Substitutions in an antibody Fv modelled against an actinomycete dehydratase

The target was 3-hydroxyacyl-ACP dehydratase from Actinomycetes: MTPRCAPLADLVELVEADDSSAVSTAKVDPGDPVFTGHFPGFPVLPGVYVVELVGQTVRAALGEGRRPELAAMDRCRFLSPVAPGDELRIEAKFSWAGPELRCTAKINTGRGPAADLRLRYRFEENR

The starting Fv, numbered sequentially along its heavy (HC) and light (LC) chains, was: VH: QVQLVESGPEMRKPGESLKISCKTSGYNFPMSRIAWVRQLPGKGLQWMGIIDPVGPDIRYHPSVQGHVTMSTDSSLTTAYLQWSSLKASDTGIYYCARVRSRVTYGGAMDSWGQGTLVTVSS VL: DIQLTQSPDSLAVSLGERATINCKSSQSLYDSKRKKNYLAWYQHKSGQPPKLLFFWASTRASGVSDRFSGSGSGTDFTLTIDNLQAEDVALYYCQHTLDYPWNFGQGTKLEIK

Backbone model:
């Protein structure tokens, strides 16, 4: 099977984290089948893929089987395209508002800023 | 400053129910898991289990599984430990503790309640 | 389940001397991905809750005297108390957090000789 199911694959490597922040990296596989459809002659990583990578960063930093569910995308700015073979550096900051985790993420490549995201995650609570 | 304040001492007879509480303050309740640790007479510390207030993770030590129930109430920032039917062998001191992230702090329990004495006798 | 065995069960050490407490795990506590050992040390004085001394085997918790040190890796770990003082009289426990259940060692009682 050539294509990967992105939600089941951890593509990020956690570089550092604390209670309120995390830094991760991800290498964009030049052979990823997403590039054949997005776009012929001008391959770029889809913005939703970048959002998925931030979700993986948050999950890795939280650990312990916690599974954040994306509840909202308050701001999504895609500042430059991400090309096959790029390495993403993902810098995330978190804050809790009750059961909701608010995340700001800045994504850079070797070409500079790639994205600036403001996301909210929710979890199922134990009672 | 982080605080965990447990409910007061309890006296019960075997077969009775009991629910003790651990009220937390000074941190964002969903941020950390809560563990329960007991000390039975003449014994050392025993990890009883851990509960995540915002995840699926509730784990019991095999020696207490099926005997106790852990729960939380996020609106009250409180964790609970509950027995439906106490035994005399449950007599002991019960601590709650804030569990730091395994990723960033190795799962260490860095803040503890003062302990709840539970006495079960006929 | 991972079991922790402490040695000795009790020891008496003169004021100003060094106390050494060992903890042996039935399985390695080292995680090669994180490069950390999932072992913690606690001090438990009568009438008080336990107090965290070290996590990740050797990382000092806040407010812990530099007379204490934690060391070791894999299956063998040591808590060392230099220049022993009267306030150090307590029970000492190691605990792992690698896999559930997160068992404690049986404890070591430290007394002044």
């Amino acid at each position: 099977m050539t294509p990967r199911c992105a939600p089941l694959a951890d593509l990020v490597e956690l570089v550092e984290a604390d209670d309120s922040s995390a830094v991760s990296t991800a290498k964009v596989d030049p052979g990823d089948p997403v590039f054949t459809g997005h776009f012929p002659g001008f391959p770029v990583l889809p913005g939703v893929y970048v959002v998925e990578l931030v979700g993986q960063t948050v999950r890795a930093a939280l650990g312990e089987g916690r599974r954040p569910e994306l509840a909202a995308m308050d701001r999504c700015r895609f500042l430059s395209p991400v090309a096959p073979g790029d390495e993403l550096r993902i810098e995330a900051k978190f804050s809790w508002a009750g059961p909701e985790l608010r995340c700001t993420a800045k994504i850079n490549t070797g070409r500079g800023p790639a994205a600036d995201l403001r996301l909210r995650y929710r979890f199922e609570e134990n009672r | 400053q982080v605080q965990l304040v447990e409910s007061g001492p309890e006296m019960r007879k075997p077969g009775e129910s009991l629910k003790i509480s651990c009220k937390t303050s000074g941190y964002n309740f969903p941020m950390s898991r809560i563990a329960w640790v007991r000390q039975l007479p003449g014994k050392g510390l025993q990890w009883m289990g851990i509960i995540d207030p915002v995840g699926p993770d509730i784990r019991y030590h095999p020696s207490v599984q099926g005997h106790v129930t852990m729960s939380t109430d996020s609106s009250l920032t409180t964790a609970y430990l509950q027995w439906s039917s106490l035994k005399a062998s449950d007599t002991g001191i019960y601590y709650c503790a804030r569990v730091r992230s395994r990723v960033t702090y190795g799962g260490a329990m860095d803040s503890w309640g003062q302990g709840t004495l539970v006495t079960v006798s006929s | 389940d991972i079991q922790l065995t402490q040695s000795p069960d009790s020891l008496a050490v003169s004021l100003g001397e060094r106390a050494t407490i060992n903890c042996k795990s039935s399985q390695s506590l080292y995680d090669s991905k994180r490069k950390k050992n999932y072992l913690a040390w606690y001090q438990h004085k009568s009438g008080q809750p336990p107090k965290l001394l070290f996590f990740w085997a050797s990382t000092r918790a806040s407010g812990v005297s530099d007379r204490f040190s934690g060391s070791g890796s894999g299956t063998d770990f040591t808590l060392t108390i230099d220049n022993l003082q009267a306030e150090d009289v307590a029970l000492y426990y190691c605990q792992h957090t690698l896999d559930y259940p997160w068992n404690f060692g049986q404890g070591t009682k430290l007394e002044i000789k």

Every structure and binding verdict here was computed, and none was measured.

Step 1. The substitutions were HC V54→M/G55→A/T104→S. HC V54 had rested against target W96 and F123, HC G55 had hydrogen-bonded through its backbone to target E124 and N126, and HC T104 had lain on target A17 and D18. The variant's predicted grip on the target loosened greatly. It had no reliable pose from which to read a cause, and the starting design remained the current lead.

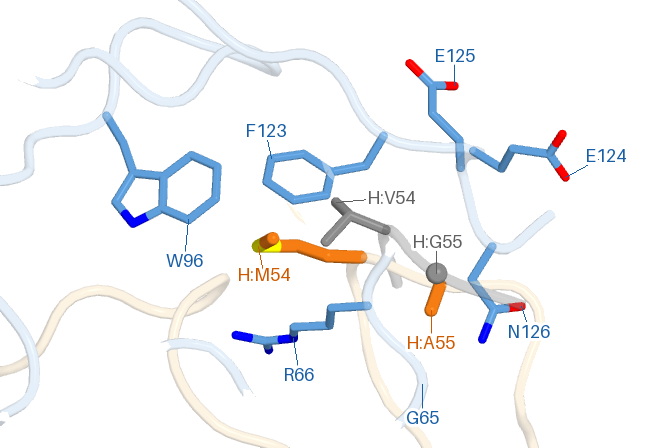
HC V54→M/G55→A near target W96, F123, E124 and N126, with old side chains gray, new ones orange and target residues blue. Dashes in these pictures mark polar contacts in a single prediction; a bond that most other predictions lack is treated as absent in the text.

Step 2. HC G55→A/T104→S came this time with HC I58→D, replacing an isoleucine that had leaned on target N126. The complex was predicted to bind more tightly, and all three substitutions were carried forward. HC D58 hydrogen-bonded to N126, and HC S104 to the backbone of target A17. HC A55 met target R66 and kept the backbone bond to N126, though not the one to E124, while HC T72 lost its bond to N126. Aspartate plausibly suited the asparagine amide better than a hydrocarbon had, but the gain belonged to the set.

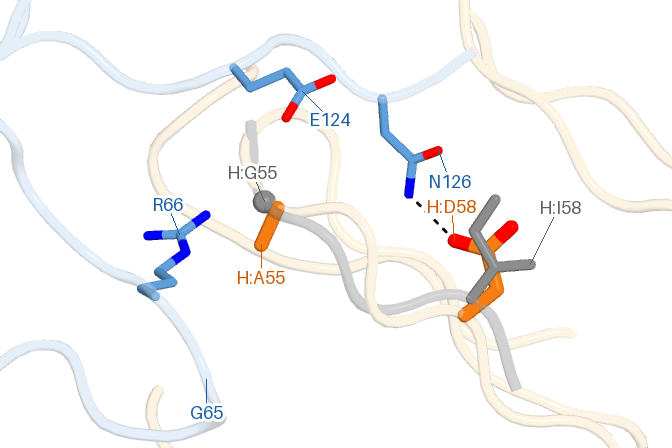
HC G55→A/I58→D beside target R66, E124 and N126.

Step 3. HC V54→M was made alone, at a valine now touching target R66 and F123. The binding outlook was favorable, and this became the current lead. Methionine kept both contacts and reached target W96, P99 and E125, its long, flexible side chain apparently filling a largely nonpolar patch. HC A55 regained the backbone bond to E124, HC P56 settled on E124 and HC V103 on target A61, though HC M31 lost a bond to R66. This design differed from that of step 1 only by HC D58, so the aspartate appeared to make the other substitutions workable.

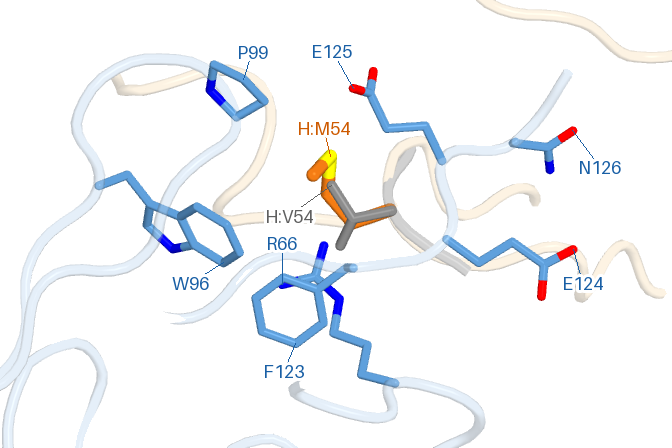
HC V54→M among target R66, W96, P99, F123 and E125.

Step 4. HC P56→V replaced the proline lying against target E124. The modelled grip weakened sharply, and the current lead stood. Valine still touched E124, and the one contact lost, HC V103 on target A61, hardly explained so large a drop. Proline's restricted backbone may have been holding CDR-H2 in shape.

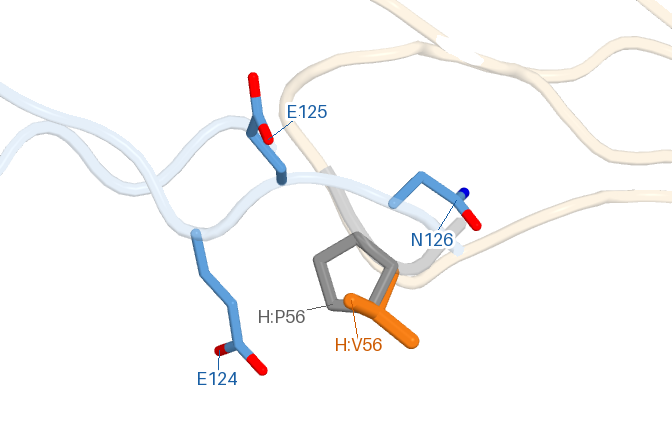
HC P56→V beside target E124, E125 and N126.

Step 5. HC D52→Y/Y105→H was combined with LC Y100→T. HC D52 had formed a salt bridge with target R66 and a backbone bond to N126, HC Y105 had rested on target D19, and LC Y100 had hydrogen-bonded to target E64. The complex was predicted to bind far less tightly than the current lead, and no dependable pose emerged. Tyrosine could not have supplied the charge facing R66, but any of the three changes might have contributed.

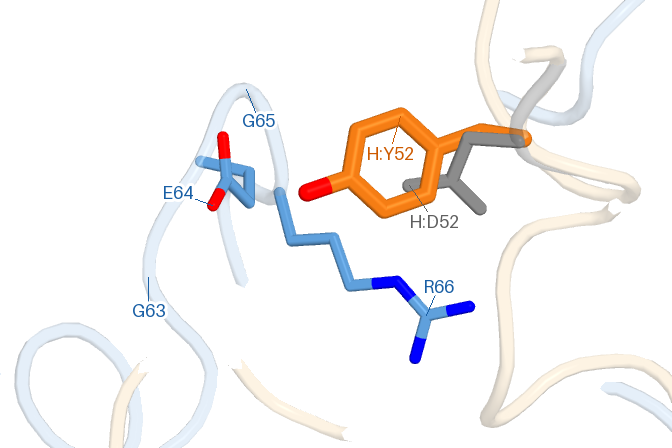
HC D52→Y, overlaid on the earlier pose, near target E64, G65 and R66.

Step 6. HC Y105→W enlarged the aromatic ring resting on target D19. The binding outlook was about neutral, and the current lead was kept. Tryptophan only grazed D19, and HC S104 lost its bond to the target A17 backbone. The tolerance suggested that neither contact was decisive.

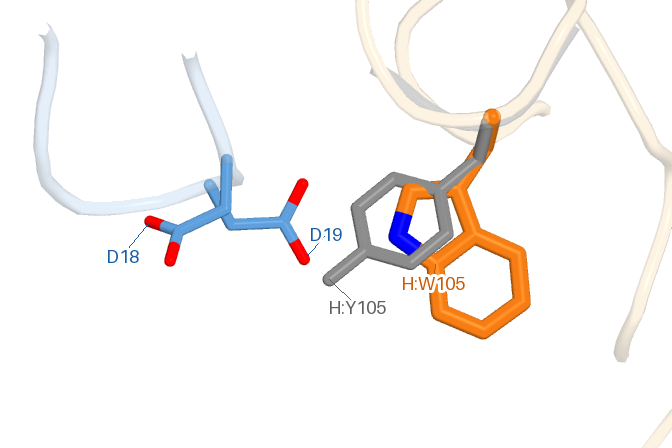
HC Y105→W beside target D18 and D19.

Step 7. The substitutions were HC P30→I/D57→Y/V103→L. HC P30 had lain on target W96 and bonded through its backbone to R66, HC D57 had only brushed target G65 and N126, and HC V103 had touched A61. The predicted grip loosened greatly, leaving no trustworthy pose. Added bulk or the loss of a proline could have been responsible, but the effects could not be separated.

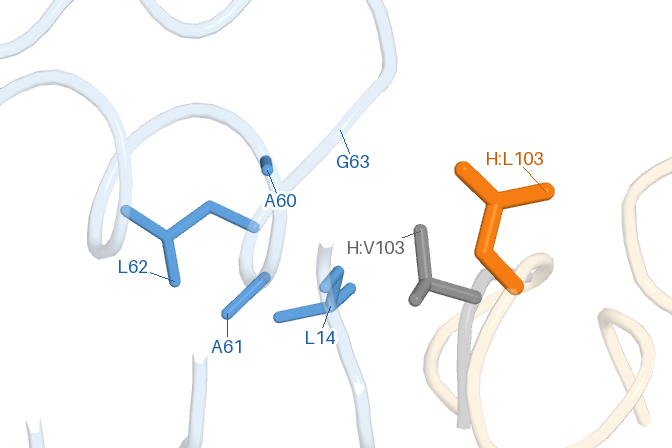
HC V103→L, overlaid on the earlier pose, near target A60, A61 and L62.

Step 8. In HC S32→R/P53→S/S104→T, HC S32 had scarcely reached target R66, HC P53 had shared a backbone bond with N126, and HC S104 had engaged A17 and D18. The modelled complex bound much less tightly than the current lead. HC R32 made a salt bridge with target D19 and HC S53 kept the backbone bond, but HC T104 had no stable contact. The pose shifted, and HC R33 lost its salt bridge to target E64. The new ion pair seemed to have come at the expense of the existing arrangement.

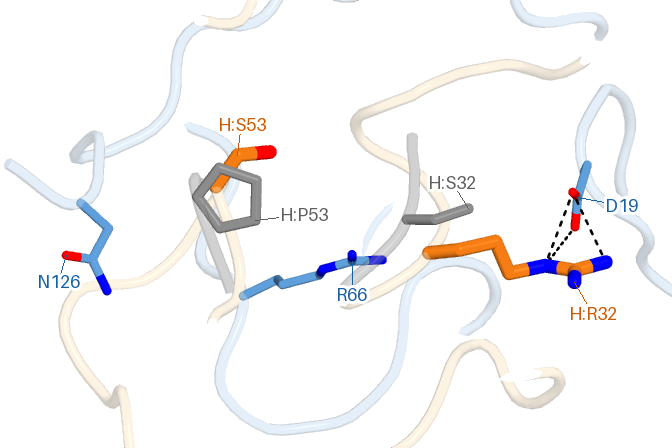
HC S32→R/P53→S with target D19, R66 and N126.

Step 9. HC D52→Y/D57→S/V103→S changed the salt-bridge partner of target R66, the aspartate skirting target G65 and N126, and the valine on A61. The binding outlook was strongly unfavorable, and the pose was too uncertain to interpret. HC Y52, shared with step 5, was the natural suspect, although it had not been tested alone.

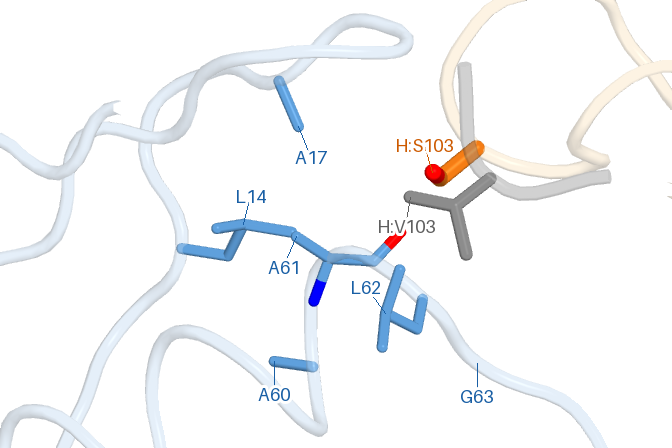
HC V103→S, overlaid on the earlier pose, near target A60, A61 and L62.

Step 10. HC S104→Y replaced the serine that had bonded to the target A17 backbone and touched D18. The computed grip loosened, though less drastically than in step 9, and the current lead stayed. Tyrosine lay against both residues without the hydrogen bond, and HC V103 left target A61. Since step 6 had lost the same bond harmlessly, the likelier cause was a large ring disturbing the fit of CDR-H3.

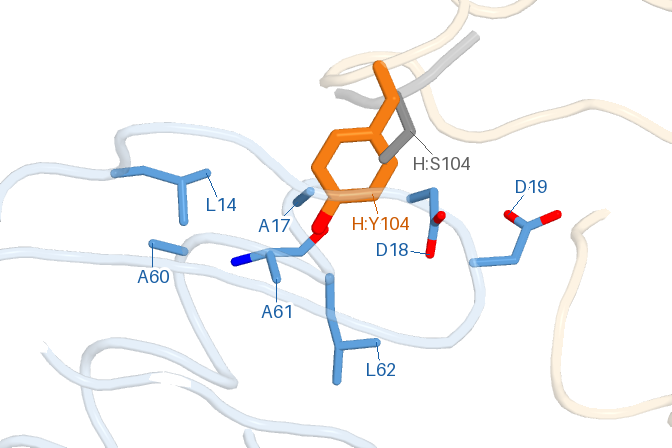
HC S104→Y near target A17, D18 and A61.

Step 11. HC N28→S/D52→G/D57→G altered the asparagine on target W96, the aspartate paired with R66, and the aspartate at the fringe of G65 and N126. The complex was predicted to bind far less tightly than the current lead. HC S28 hydrogen-bonded to W96, and HC G52 retained the backbone bond to N126, but the salt bridge was gone. HC P30 also lost its bond to R66, HC I51 left N126 and HC M54 left target P99. The missing charge probably mattered, and two new glycines may have slackened the loop.

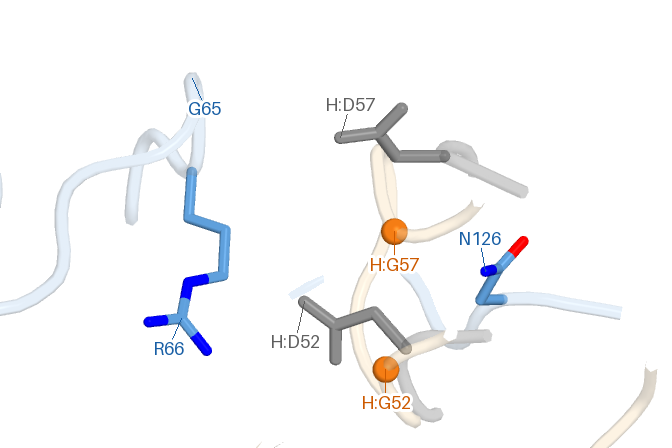
HC D52→G/D57→G near target G65, R66 and N126.

Step 12. HC D52→T changed only the aspartate that had paired with target R66 and bonded through its backbone to N126. The binding outlook was very poor. Threonine still touched R66 but made neither polar interaction. The pose moved, bringing HC M31 onto target L62 and F94 while HC I51 and HC P53 lost their hold on N126. Replacing this aspartate was thus enough for a large predicted loss, most likely because its charge anchored CDR-H2 to R66.

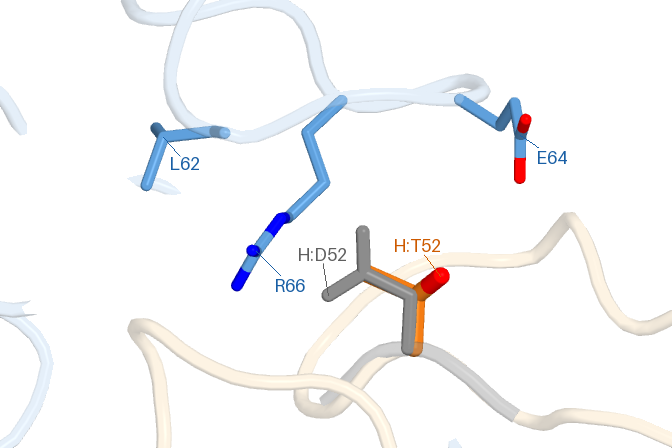
HC D52→T, with the old binder overlaid on the new pose, near target L62, E64 and R66.

Step 13. HC R33→N replaced the arginine that had lain against target E64 and formed a salt bridge with it. The predicted grip slackened severely. The shorter, neutral asparagine merely brushed target R66, and HC R102 and LC Y100 both lost E64 as well. The arginine seemed to have held the glutamate where its other partners could reach it.

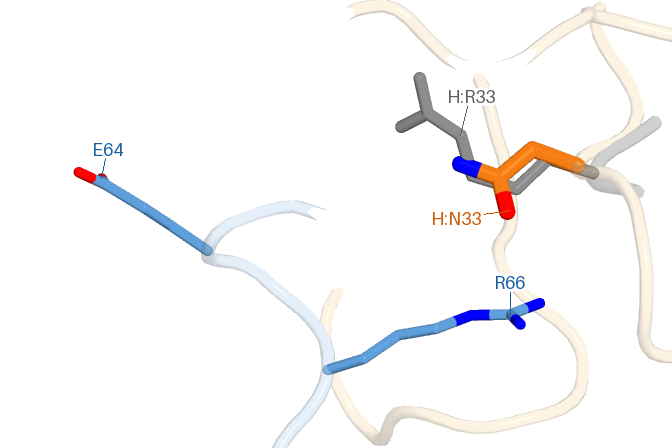
HC R33→N with target E64 and R66.

Step 14. HC D52→Y/D57→N/R100→S replaced the salt-bridge partners of target R66 and D19, along with the aspartate lightly touching G65 and N126. The complex was expected to bind much less tightly than the current lead, and no credible pose was found. Removing two ion pairs was a plausible cause, though the share due to HC R100 remained unknown.

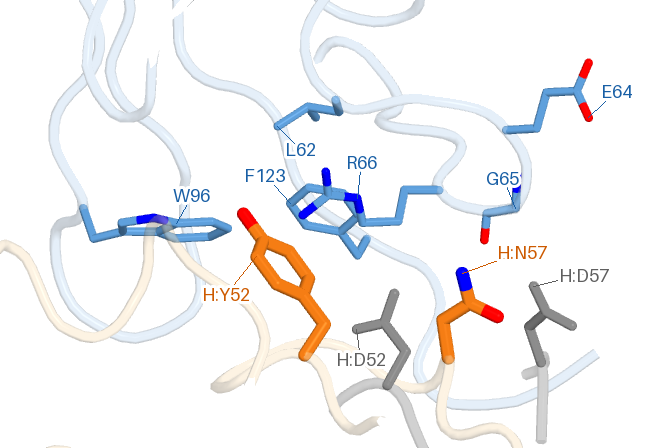
HC D52→Y/D57→N near target E64, G65 and R66.

Step 15. In HC M31→L/P56→Y/V103→M, HC M31 had touched target D19 and W96, HC P56 had touched E124, and HC V103 had touched A61. The binding outlook was heavily negative, again without a reliable pose. Losing HC P56 had been costly by itself in step 4, so the other two substitutions could not be judged.

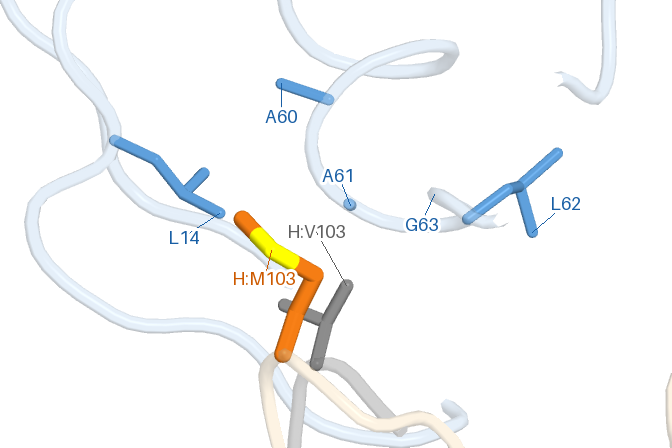
HC V103→M, overlaid on the earlier pose, near target A60, A61 and L62.

Step 16. HC S32→I/P56→I was joined by LC R34→I. HC S32 and LC R34 had only grazed target R66 and L14, respectively, while HC P56 had rested on E124. The modelled grip loosened greatly. HC I32 still skimmed R66, HC I56 only brushed target G65 and N126, and LC I34 made no lasting contact. HC I51 and HC D52 lost N126, and HC R33 came close to the like-charged R66. That repulsion and a reshaped CDR-H2 could both have contributed.

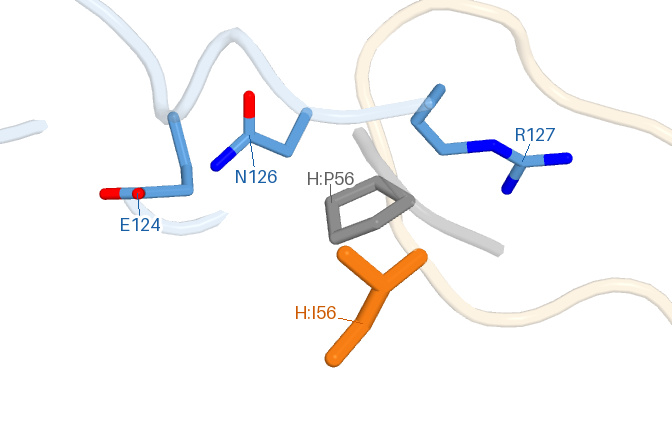
HC P56→I near target E124, N126 and R127.

The best design overall came from step 3. It carried HC V54→M/G55→A/I58→D/T104→S and was predicted to bind far better than the start: VH: QVQLVESGPEMRKPGESLKISCKTSGYNFPMSRIAWVRQLPGKGLQWMGIIDPMAPDDRYHPSVQGHVTMSTDSSLTTAYLQWSSLKASDTGIYYCARVRSRVSYGGAMDSWGQGTLVTVSS VL: DIQLTQSPDSLAVSLGERATINCKSSQSLYDSKRKKNYLAWYQHKSGQPPKLLFFWASTRASGVSDRFSGSGSGTDFTLTIDNLQAEDVALYYCQHTLDYPWNFGQGTKLEIK

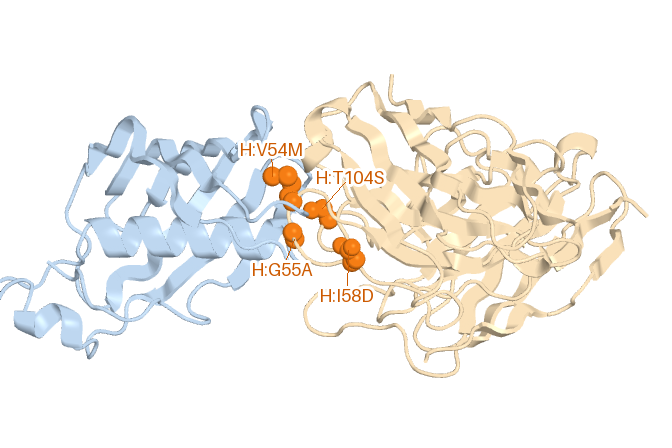
The whole final complex, with the target pale blue, the binder pale orange and side chains that differ from the start as orange spheres.

For this target, the predictions favored complementary charges at two nearby residues: an aspartate at HC 52 for target R66, and an arginine at HC 33 for target E64, supported by HC R102 and LC Y100. They also favored methionine at HC 54, reaching across target W96, P99 and F123, and proline at HC 56. Target E124 and N126 were held by CDR-H2 backbone bonds, with aspartate at HC 58 adding a polar partner for N126. Alanine at HC 55 and serine at HC 104 fitted this arrangement, though neither was tested alone, and HC 105 accepted tyrosine or tryptophan.

The changes to avoid, by the same predictions, were removing the charge at HC 33 or HC 52, replacing HC P56, and putting a large ring at HC 104. New contacts elsewhere did not make up for disturbing the pairing with target E64 and R66.